Substitutions in a minibinder against Peptidase M19

The target is Peptidase M19 from a Marinimicrobia bacterium.

Target sequence: MAITHSGCKSVYNHPRSKRDEELKMMAERGGVIGIYMMPFLNAKGQPTSDHLLAHIEHAINVCGEDHVGIGSDLSISPHIVTDEYVENQKKFAKIREAAGIAAPREDELLFVKDMNSPLRMEMIADKLQKAGHSLDRIEKILGGNWMRLFKDIW

Starting binder sequence: SSWPEHRERILMYQAVIELVAIALAAGDSDEAMRFYIQRADRLSHRELLEILRVIRSAVRRGLSPEEIHRAVRAKIEEVLRRQ

Predicted complex (target, then binder):
Amino acid sequence: MAITHSGCKSVYNHPRSKRDEELKMMAERGGVIGIYMMPFLNAKGQPTSDHLLAHIEHAINVCGEDHVGIGSDLSISPHIVTDEYVENQKKFAKIREAAGIAAPREDELLFVKDMNSPLRMEMIADKLQKAGHSLDRIEKILGGNWMRLFKDIW
Amino acid sequence: SSWPEHRERILMYQAVIELVAIALAAGDSDEAMRFYIQRADRLSHRELLEILRVIRSAVRRGLSPEEIHRAVRAKIEEVLRRQ
């Protein structure tokens, strides 16, 4: 079924993000939207955990808590921003631009500014809890929904 | 349910998700995926944390996805034999 790594166009209109109608269709098919931790969540500068939270909350409102997860930046390793790192991101973006598959801001830092930590998932959990989300919902968002989907596939 | 219990389950889910990510990167994703998903439920929380430490160490050392998959597979088999 549909596994997607995206954001919500209703929160910020980026070409990689999905419209509410697309999110609802994915949810009806039993899928999970993984909210990506990318500069595609906001208009300017590196996204923060507030931008991430806004996309998560919107996705819950549209899809329900059983269909929302955290996207492809699931690595526990922090990003170490060196000159090489920055140059490699620019090279990656240029390759994709030449291939006609680039999106705006792919040459920027591809992580959420205040979540660059090996404790990233715990920090997201704390933010969600402080925003009033139940612990059962938080568990679903941070892994339970992915586990449901994976066990259904494999 | 208390926050410490939820946090432990979240960490357990993250360990499994990292195993899935390694399987997808290793090339023979269906075999690797079935290996990890089918065995995750047979590992205790403490054993899953052992596996996560192997993954994290291998990533820090710059091992390829195939090398990580082999190391993690070997570790899971070792842990299951001790049971």
């Amino acid at each position: 079924m549909a596994i997607t790594h995206s954001g919500c166009k209703s929160v910020y209109n980026h070409p990689r993000s999905k419209r509410d109608e697309e999110l609802k269709m994915m949810a009806e098919r039993g899928g999970v939207i993984g909210i990506y931790m990318m500069p595609f969540l906001n208009a300017k500068g590196q996204p923060t955990s507030d931008h991430l939270l806004a996309h998560i909350e919107h996705a819950i409102n549209v899809c329900g808590e059983d269909h929302v997860g955290i996207g492809s930046d699931l690595s526990i390793s922090p990003h170490i921003v060196t000159d090489e790192y920055v140059e490699n991101q620019k090279k990656f973006a240029k390759i994709r631009e030449a291939a006609g598959i680039a999106a705006p801001r792919e040459d920027e830092l591809l992580f959420v500014k205040d979540m660059n930590s090996p404790l990233r998932m715990e920090m997201i959990a704390d933010k969600l809890q402080k925003a009033g989300h139940s612990l059962d919902r938080i568990e679903k968002i941070l892994g339970g929904n992915w586990m449901r989907l994976f066990k259904d596939i494999w | 349910s208390s926050w410490p219990e939820h946090r432990e389950r979240i960490l357990m889910y993250q360990a499994v998700i990292e195993l899935v990510a390694i399987a997808l990167a290793a090339g023979d994703s269906d075999e690797a995926m079935r290996f990890y998903i089918q065995r995750a439920d047979r590992l205790s929380h403490r054993e899953l944390l052992e596996i996560l430490r192997v993954i994290r160490s291998a990533v820090r050392r710059g091992l390829s996805p195939e090398e990580i998959h082999r190391a993690v597979r070997a570790k899971i088999e070792e842990v299951l034999r001790r049971q």

Nothing here is measured in a laboratory: all structures and all effects on binding are a model's predictions.

What happens when the binder's first helix takes two substitutions, L to I at position 11 and Y to K at position 13? Predicted affinity decreases. One branches a hydrophobic side chain closer to the backbone, and the other trades an aromatic ring for a flexible positive charge. Neither this candidate nor the starting design is placed reliably on the target, so no contacts explain the loss. The starting design remains the parent, the best design so far and the one each candidate is made from and compared with.

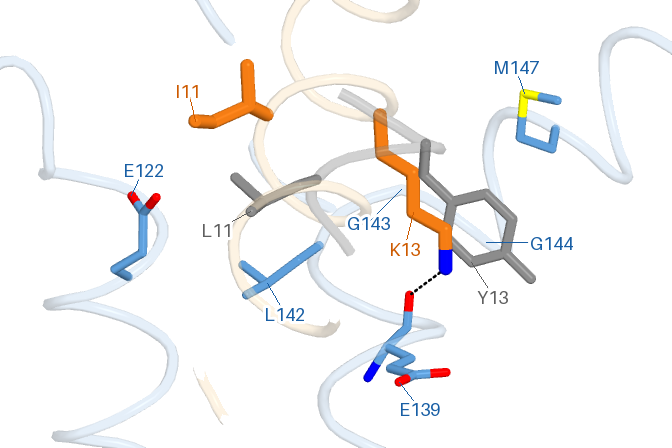
L to I at position 11 and Y to K at position 13 are shown with target E122, E139, L142 and M147, with old side chains gray, new ones orange and target residues blue. In every panel, a dashed line is a polar contact in that particular model; some don't hold up in repeat predictions, and the text doesn't count them.

How does the binder fare with H to F at position 6, in the first helix, and M to Y at position 33, in the second? It comes out behind in the prediction. Both substitutions bring in a bulky aromatic ring, which needs a matching surface to lie against. The binder's position on the target stays uncertain, and the setback cannot be assigned to either one.

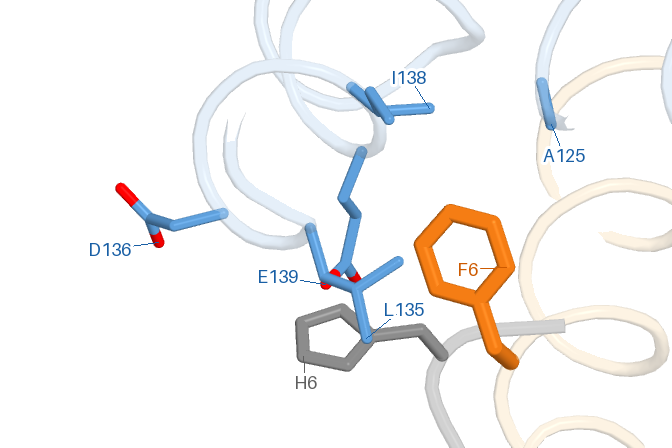
H to F at position 6 is shown with target A125, L135, D136, I138 and E139.

What about Y to E at position 13 together with I to L at position 17? Predicted affinity falls. The first helix exchanges a ring for a negative charge and, one turn along, has a hydrophobic side chain reshaped. Again the model settles on no binding arrangement, leaving the cause open, and the parent is kept.

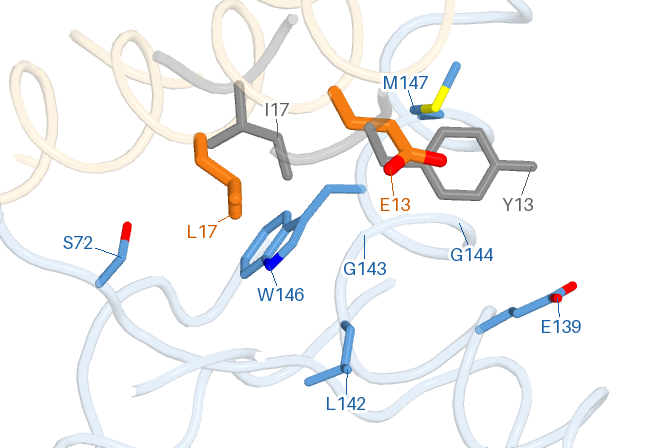
Y to E at position 13 and I to L at position 17 are shown with target S72, E139, L142, W146 and M147.

What does M to W at position 33 do by itself? This candidate comes out behind the parent in the prediction. Tryptophan is large and rigid where methionine can bend to fit, so this spot on the second helix may suit a slimmer side chain. That would agree with the earlier tyrosine there, but without a dependable model of the complex it is only a guess.

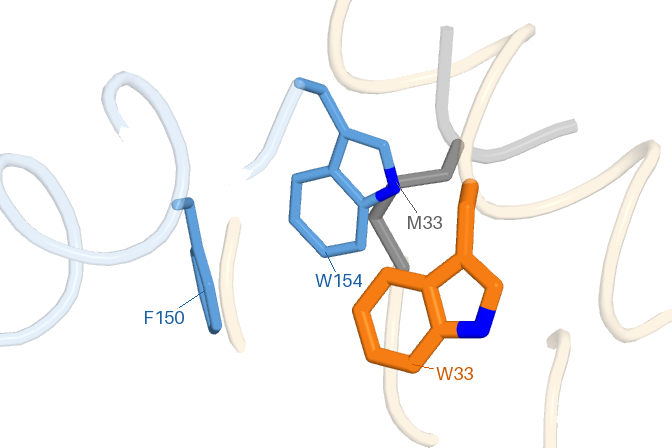
M to W at position 33 is shown with target F150 and W154.

How does R to Y at position 7 compare? Predicted affinity is about unchanged. The new tyrosine, on the first helix, lies against target E122, whereas the parent's arginine had no trustworthy placement. A contact appearing in a model need not make a better design, and the substitution is not carried forward.

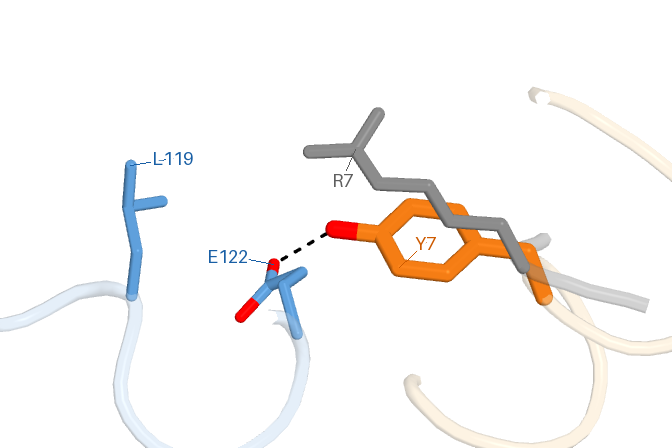
R to Y at position 7 is shown with target L119 and E122.

What follows from R to E at both position 9 and position 46? Predicted affinity increases, and this candidate becomes the parent. The binder now has a defined place on the target, but the new side chains do not explain why. Binder E9, in the first helix, sits near the like charge of target E139, which is normally unfavorable, and binder E46, in the third, makes no lasting contact. A shift in overall charge or in the binder's own fold could be involved, and neither substitution can be credited alone.

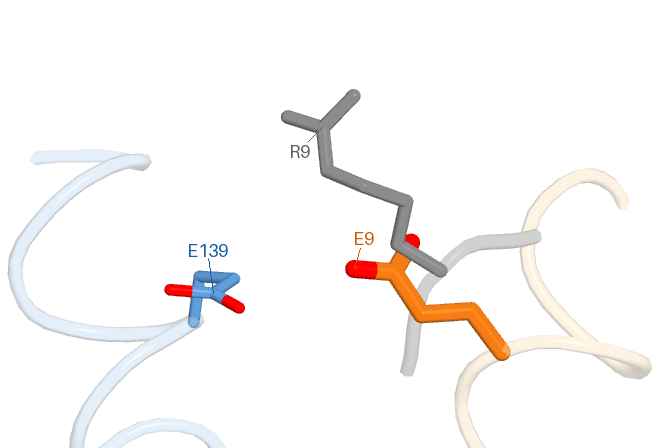
R to E at position 9 is shown with target E139.

What is the effect of I to A at position 17 with D to Q at position 30? The pair comes out behind in the prediction. In the parent, binder I17 rests against target S72 and W146, and binder D30, in the second helix, hydrogen-bonds to target W154. Alanine offers far less hydrophobic surface, and glutamine is longer than aspartate and uncharged. Either change could explain why the candidate no longer docks convincingly.

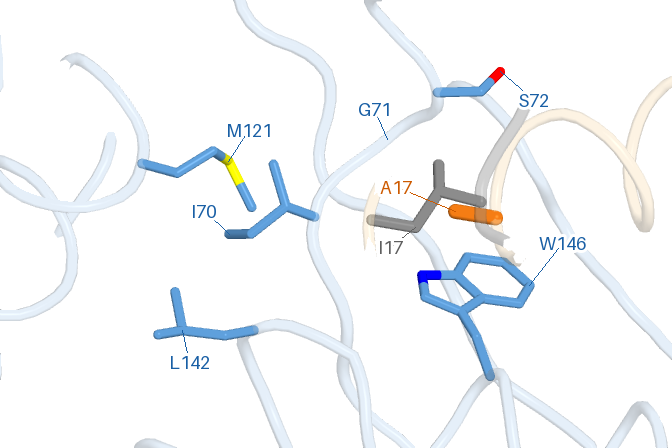
I to A at position 17 is shown with target S72, M121, L142 and W146.

Does I to L at position 10 make a difference? Predicted affinity holds roughly steady. On the binder's first helix, both side chains press against target M121, E122 and L142. This patch seems to accept a hydrophobic residue of that size with either branching pattern. The parent keeps its isoleucine.

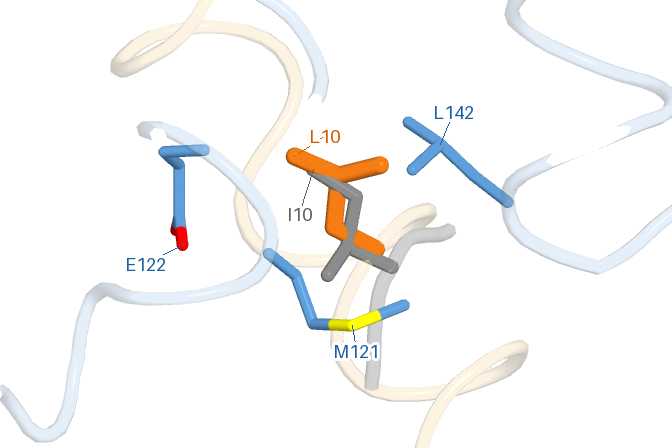
I to L at position 10 is shown with target M121, E122 and L142.

Where does H to R at position 6 leave the design? It comes out ahead in the prediction and is the new parent. The histidine had no persistent contact, while the longer, positive arginine lies along target E139 and forms a salt bridge with it, a likely source of the gain. Other contacts adjust too: binder I17, A21 and L24 pick up target M121, L74 and I3 respectively, while binder I10 leaves target L142 and binder E18 leaves target S72 and the backbone of D73.

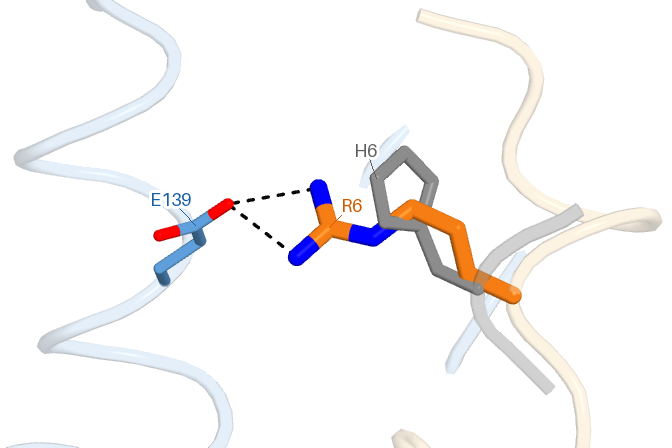
H to R at position 6 is shown with target E139.

What comes of A to G at position 15? Predicted affinity decreases, so the alanine stays. Neither residue has a regular contact with the target, which points to an indirect effect, perhaps because glycine makes the first helix more flexible. Binder I10 and E18 recover the contacts they had just lost, but binder R7 stops packing against target E122, I17 leaves target M121, and E9 moves away from target E139. These mixed changes give no clear explanation.

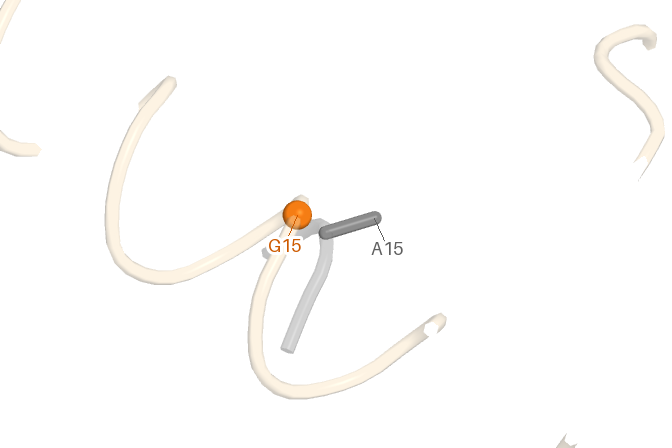
A to G at position 15 is shown, with no target residue close enough to be drawn.

How do Y to F at position 13 and A to L at position 21 perform together? The candidate comes out far behind in the prediction. In the parent, binder Y13 lies on target L142, G143 and M147, and the small binder A21 touches target L74. Phenylalanine keeps the ring but drops the hydroxyl, while leucine adds bulk where there may be little room. The model can no longer position the binder with confidence, and either substitution could be responsible.

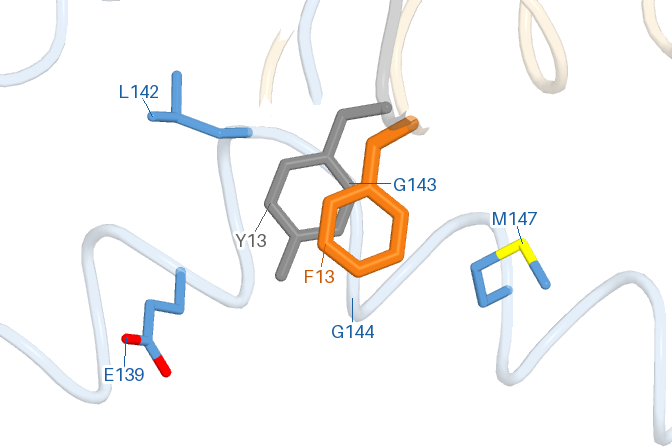
Y to F at position 13 is shown with target E139, L142, G143, G144 and M147.

And Y to R at position 13, with nothing else changed? Predicted affinity drops sharply. The tyrosine's packing against target L142, G143 and M147 gives way to an unresolved complex. Although the acidic target E139 is nearby, a positive charge does not make up for the lost residue. A flat ring probably suits the shallow surface that glycine leaves on a target helix better than a long, flexible side chain does.

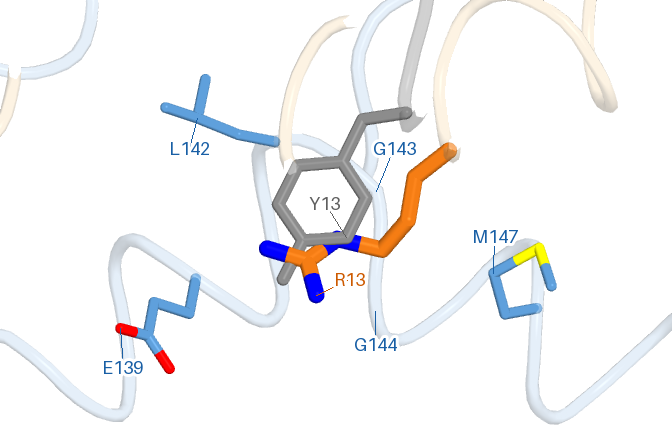
Y to R at position 13 is shown with target E139, L142, G143, G144 and M147.

What results from R to E at position 7 combined with Y to F at position 36? There is a large decrease in predicted affinity, and the binder's placement becomes unreliable. The parent's R7 forms a salt bridge with target E122, hydrogen-bonds to the backbone of target P118 and packs against target L119 and E122. Its Y36, in the second helix, only grazes target F150. Facing one glutamate with another is the more plausible cause, though the two substitutions are not tested separately.

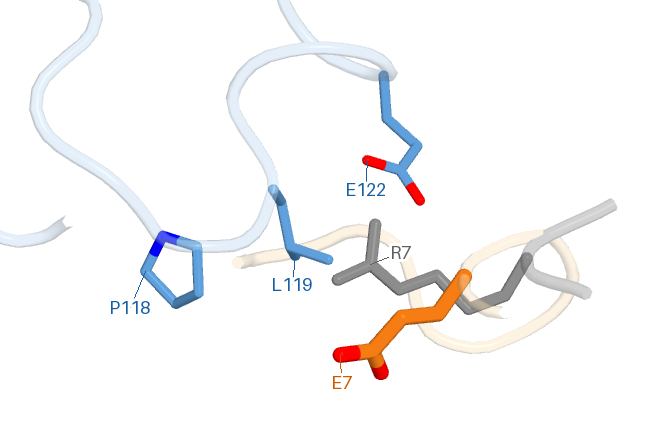
R to E at position 7 is shown with target P118, L119 and E122, with the candidate laid onto the parent's pose.

What happens with E to R at position 9 and A to G at position 15? This candidate comes out far ahead in the prediction and becomes the parent, carrying both substitutions. Position 9, arginine again as at the start, exchanges a like-charge encounter with target E139 for a salt bridge, while binder G15 stays clear of the target. The binder shifts: its R6 gains packing against target L135 and D136 and a salt bridge with D136, and its W3 loses contact with target E122, D126 and Q129. Since the glycine alone lowered predicted affinity in the same parent, the arginine probably drives the gain, although the two may work together.

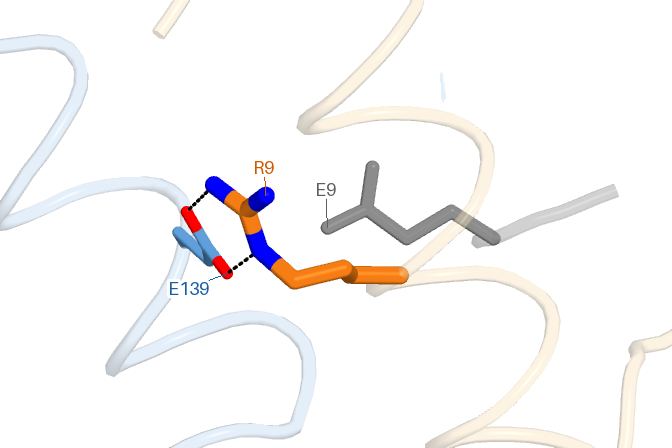
E to R at position 9 is shown with target E139.

How does the design respond to M to R at position 12 and V to T at position 16? The prediction puts it about level with the parent. Binder M12 only brushes target M147, and the arginine makes no consistent contact. Binder V16 packs against target M147 and F150, while threonine, similar in shape but more polar, keeps only M147. These modest losses on the first helix appear tolerable, but neither substitution is adopted.

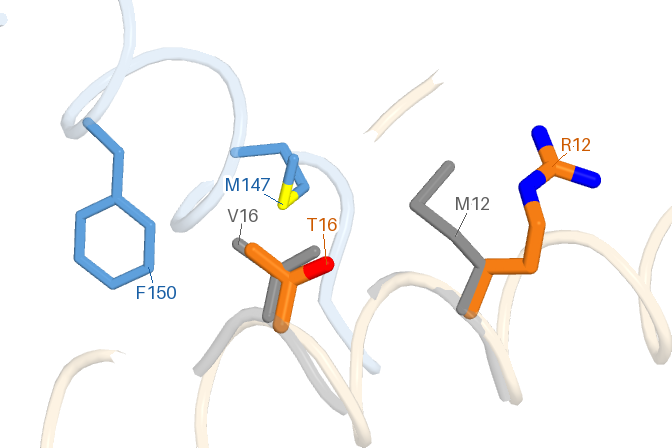
M to R at position 12 and V to T at position 16 are shown with target M147 and F150.

What does R to M at position 9 change? Predicted affinity decreases steeply. Methionine is also long and flexible, but it has no charge to form the salt bridge with target E139, and the candidate has no well-defined binding mode. This suggests that the positive charge matters in the present parent. It cannot be sufficient, however, since the starting design also has R9 and is never placed with confidence.

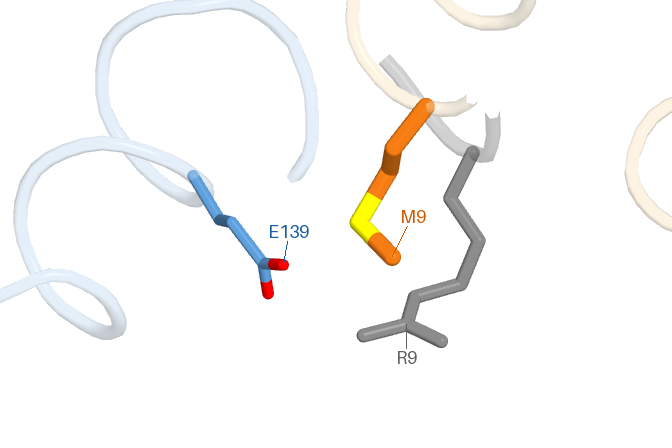
R to M at position 9 is shown with target E139.

How does V to Y at position 20 turn out? It falls far behind the parent in the prediction. Both side chains pack against target F150 and W154 from the first helix. Nearby, binder M33 gains contact with target F150 and binder L24 loses target W154. The larger ring may crowd a space that valine already fills, though these small contact changes do not fully account for so large a loss.

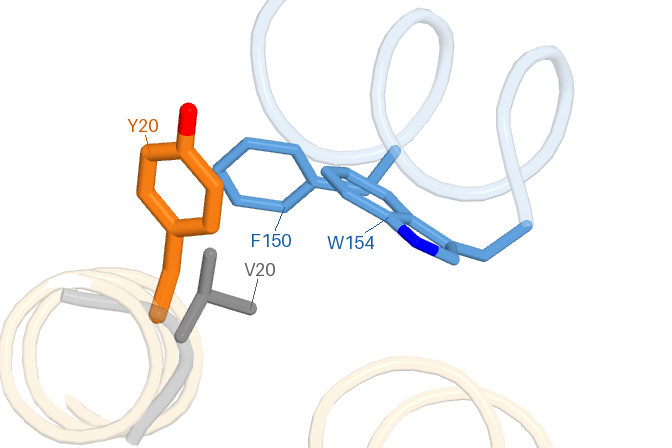
V to Y at position 20 is shown with target F150 and W154.

What is the outcome of Y to L at position 13 with V to G at position 16? Predicted affinity is much lower, and the complex becomes uncertain. In this parent, binder Y13 hydrogen-bonds to target E139 and lies across E139, G143, G144 and M147, while binder V16 covers target M147 and F150. Leucine lacks both ring and hydroxyl, and glycine removes a side chain altogether and may loosen the helix. Both plausibly hurt, in unknown shares.

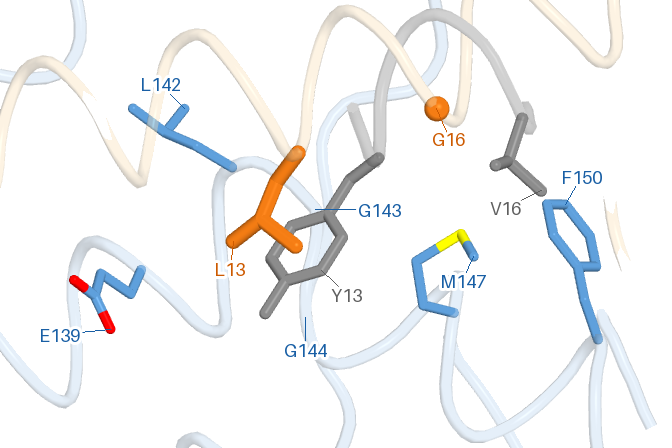
Y to L at position 13 and V to G at position 16 are shown with target E139, G143, G144, M147 and F150.

The best design overall is the parent produced by E to R at position 9 with A to G at position 15. It differs from the start by H to R at position 6, A to G at position 15 and R to E at position 46. It comes out far ahead of the start in the prediction, with a confidently modelled interface.

Final binder sequence: SSWPERRERILMYQGVIELVAIALAAGDSDEAMRFYIQRADRLSHEELLEILRVIRSAVRRGLSPEEIHRAVRAKIEEVLRRQ

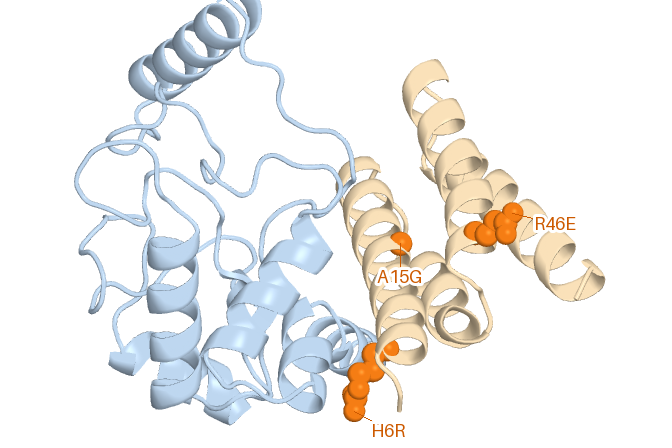
The whole final complex is shown with the target pale blue, the binder pale orange and the side chains that differ from the start as orange spheres.

For this target, the predictions favor a binder helix that begins with positive charges and continues with closely fitting hydrophobic side chains. Binder R6 pairs with target D136 and E139, R7 with target E122, and R9 with target E139. Further along, they favor tyrosine at binder position 13, over target G143, G144 and M147, with a hydrogen bond to target E139. Medium-sized aliphatic residues suit the surrounding patches: isoleucine or leucine at position 10 against target M121 and L142, and V16, I17 and V20 across target W146, M147, F150 and W154. In the model, the second helix completes the interface, with binder D30, M33 and I37 at target W154 and binder D41 paired with target K151, though of these only position 33 is varied alone.

The predictions argue against giving up the positive charge at position 9 in the final design, replacing Y13, or putting bulky rings at positions 20 and 33. With less certainty, because the evidence comes from paired substitutions, they also disfavor an acid at position 7, stripping side chains back at positions 16 and 17, and added bulk at position 21.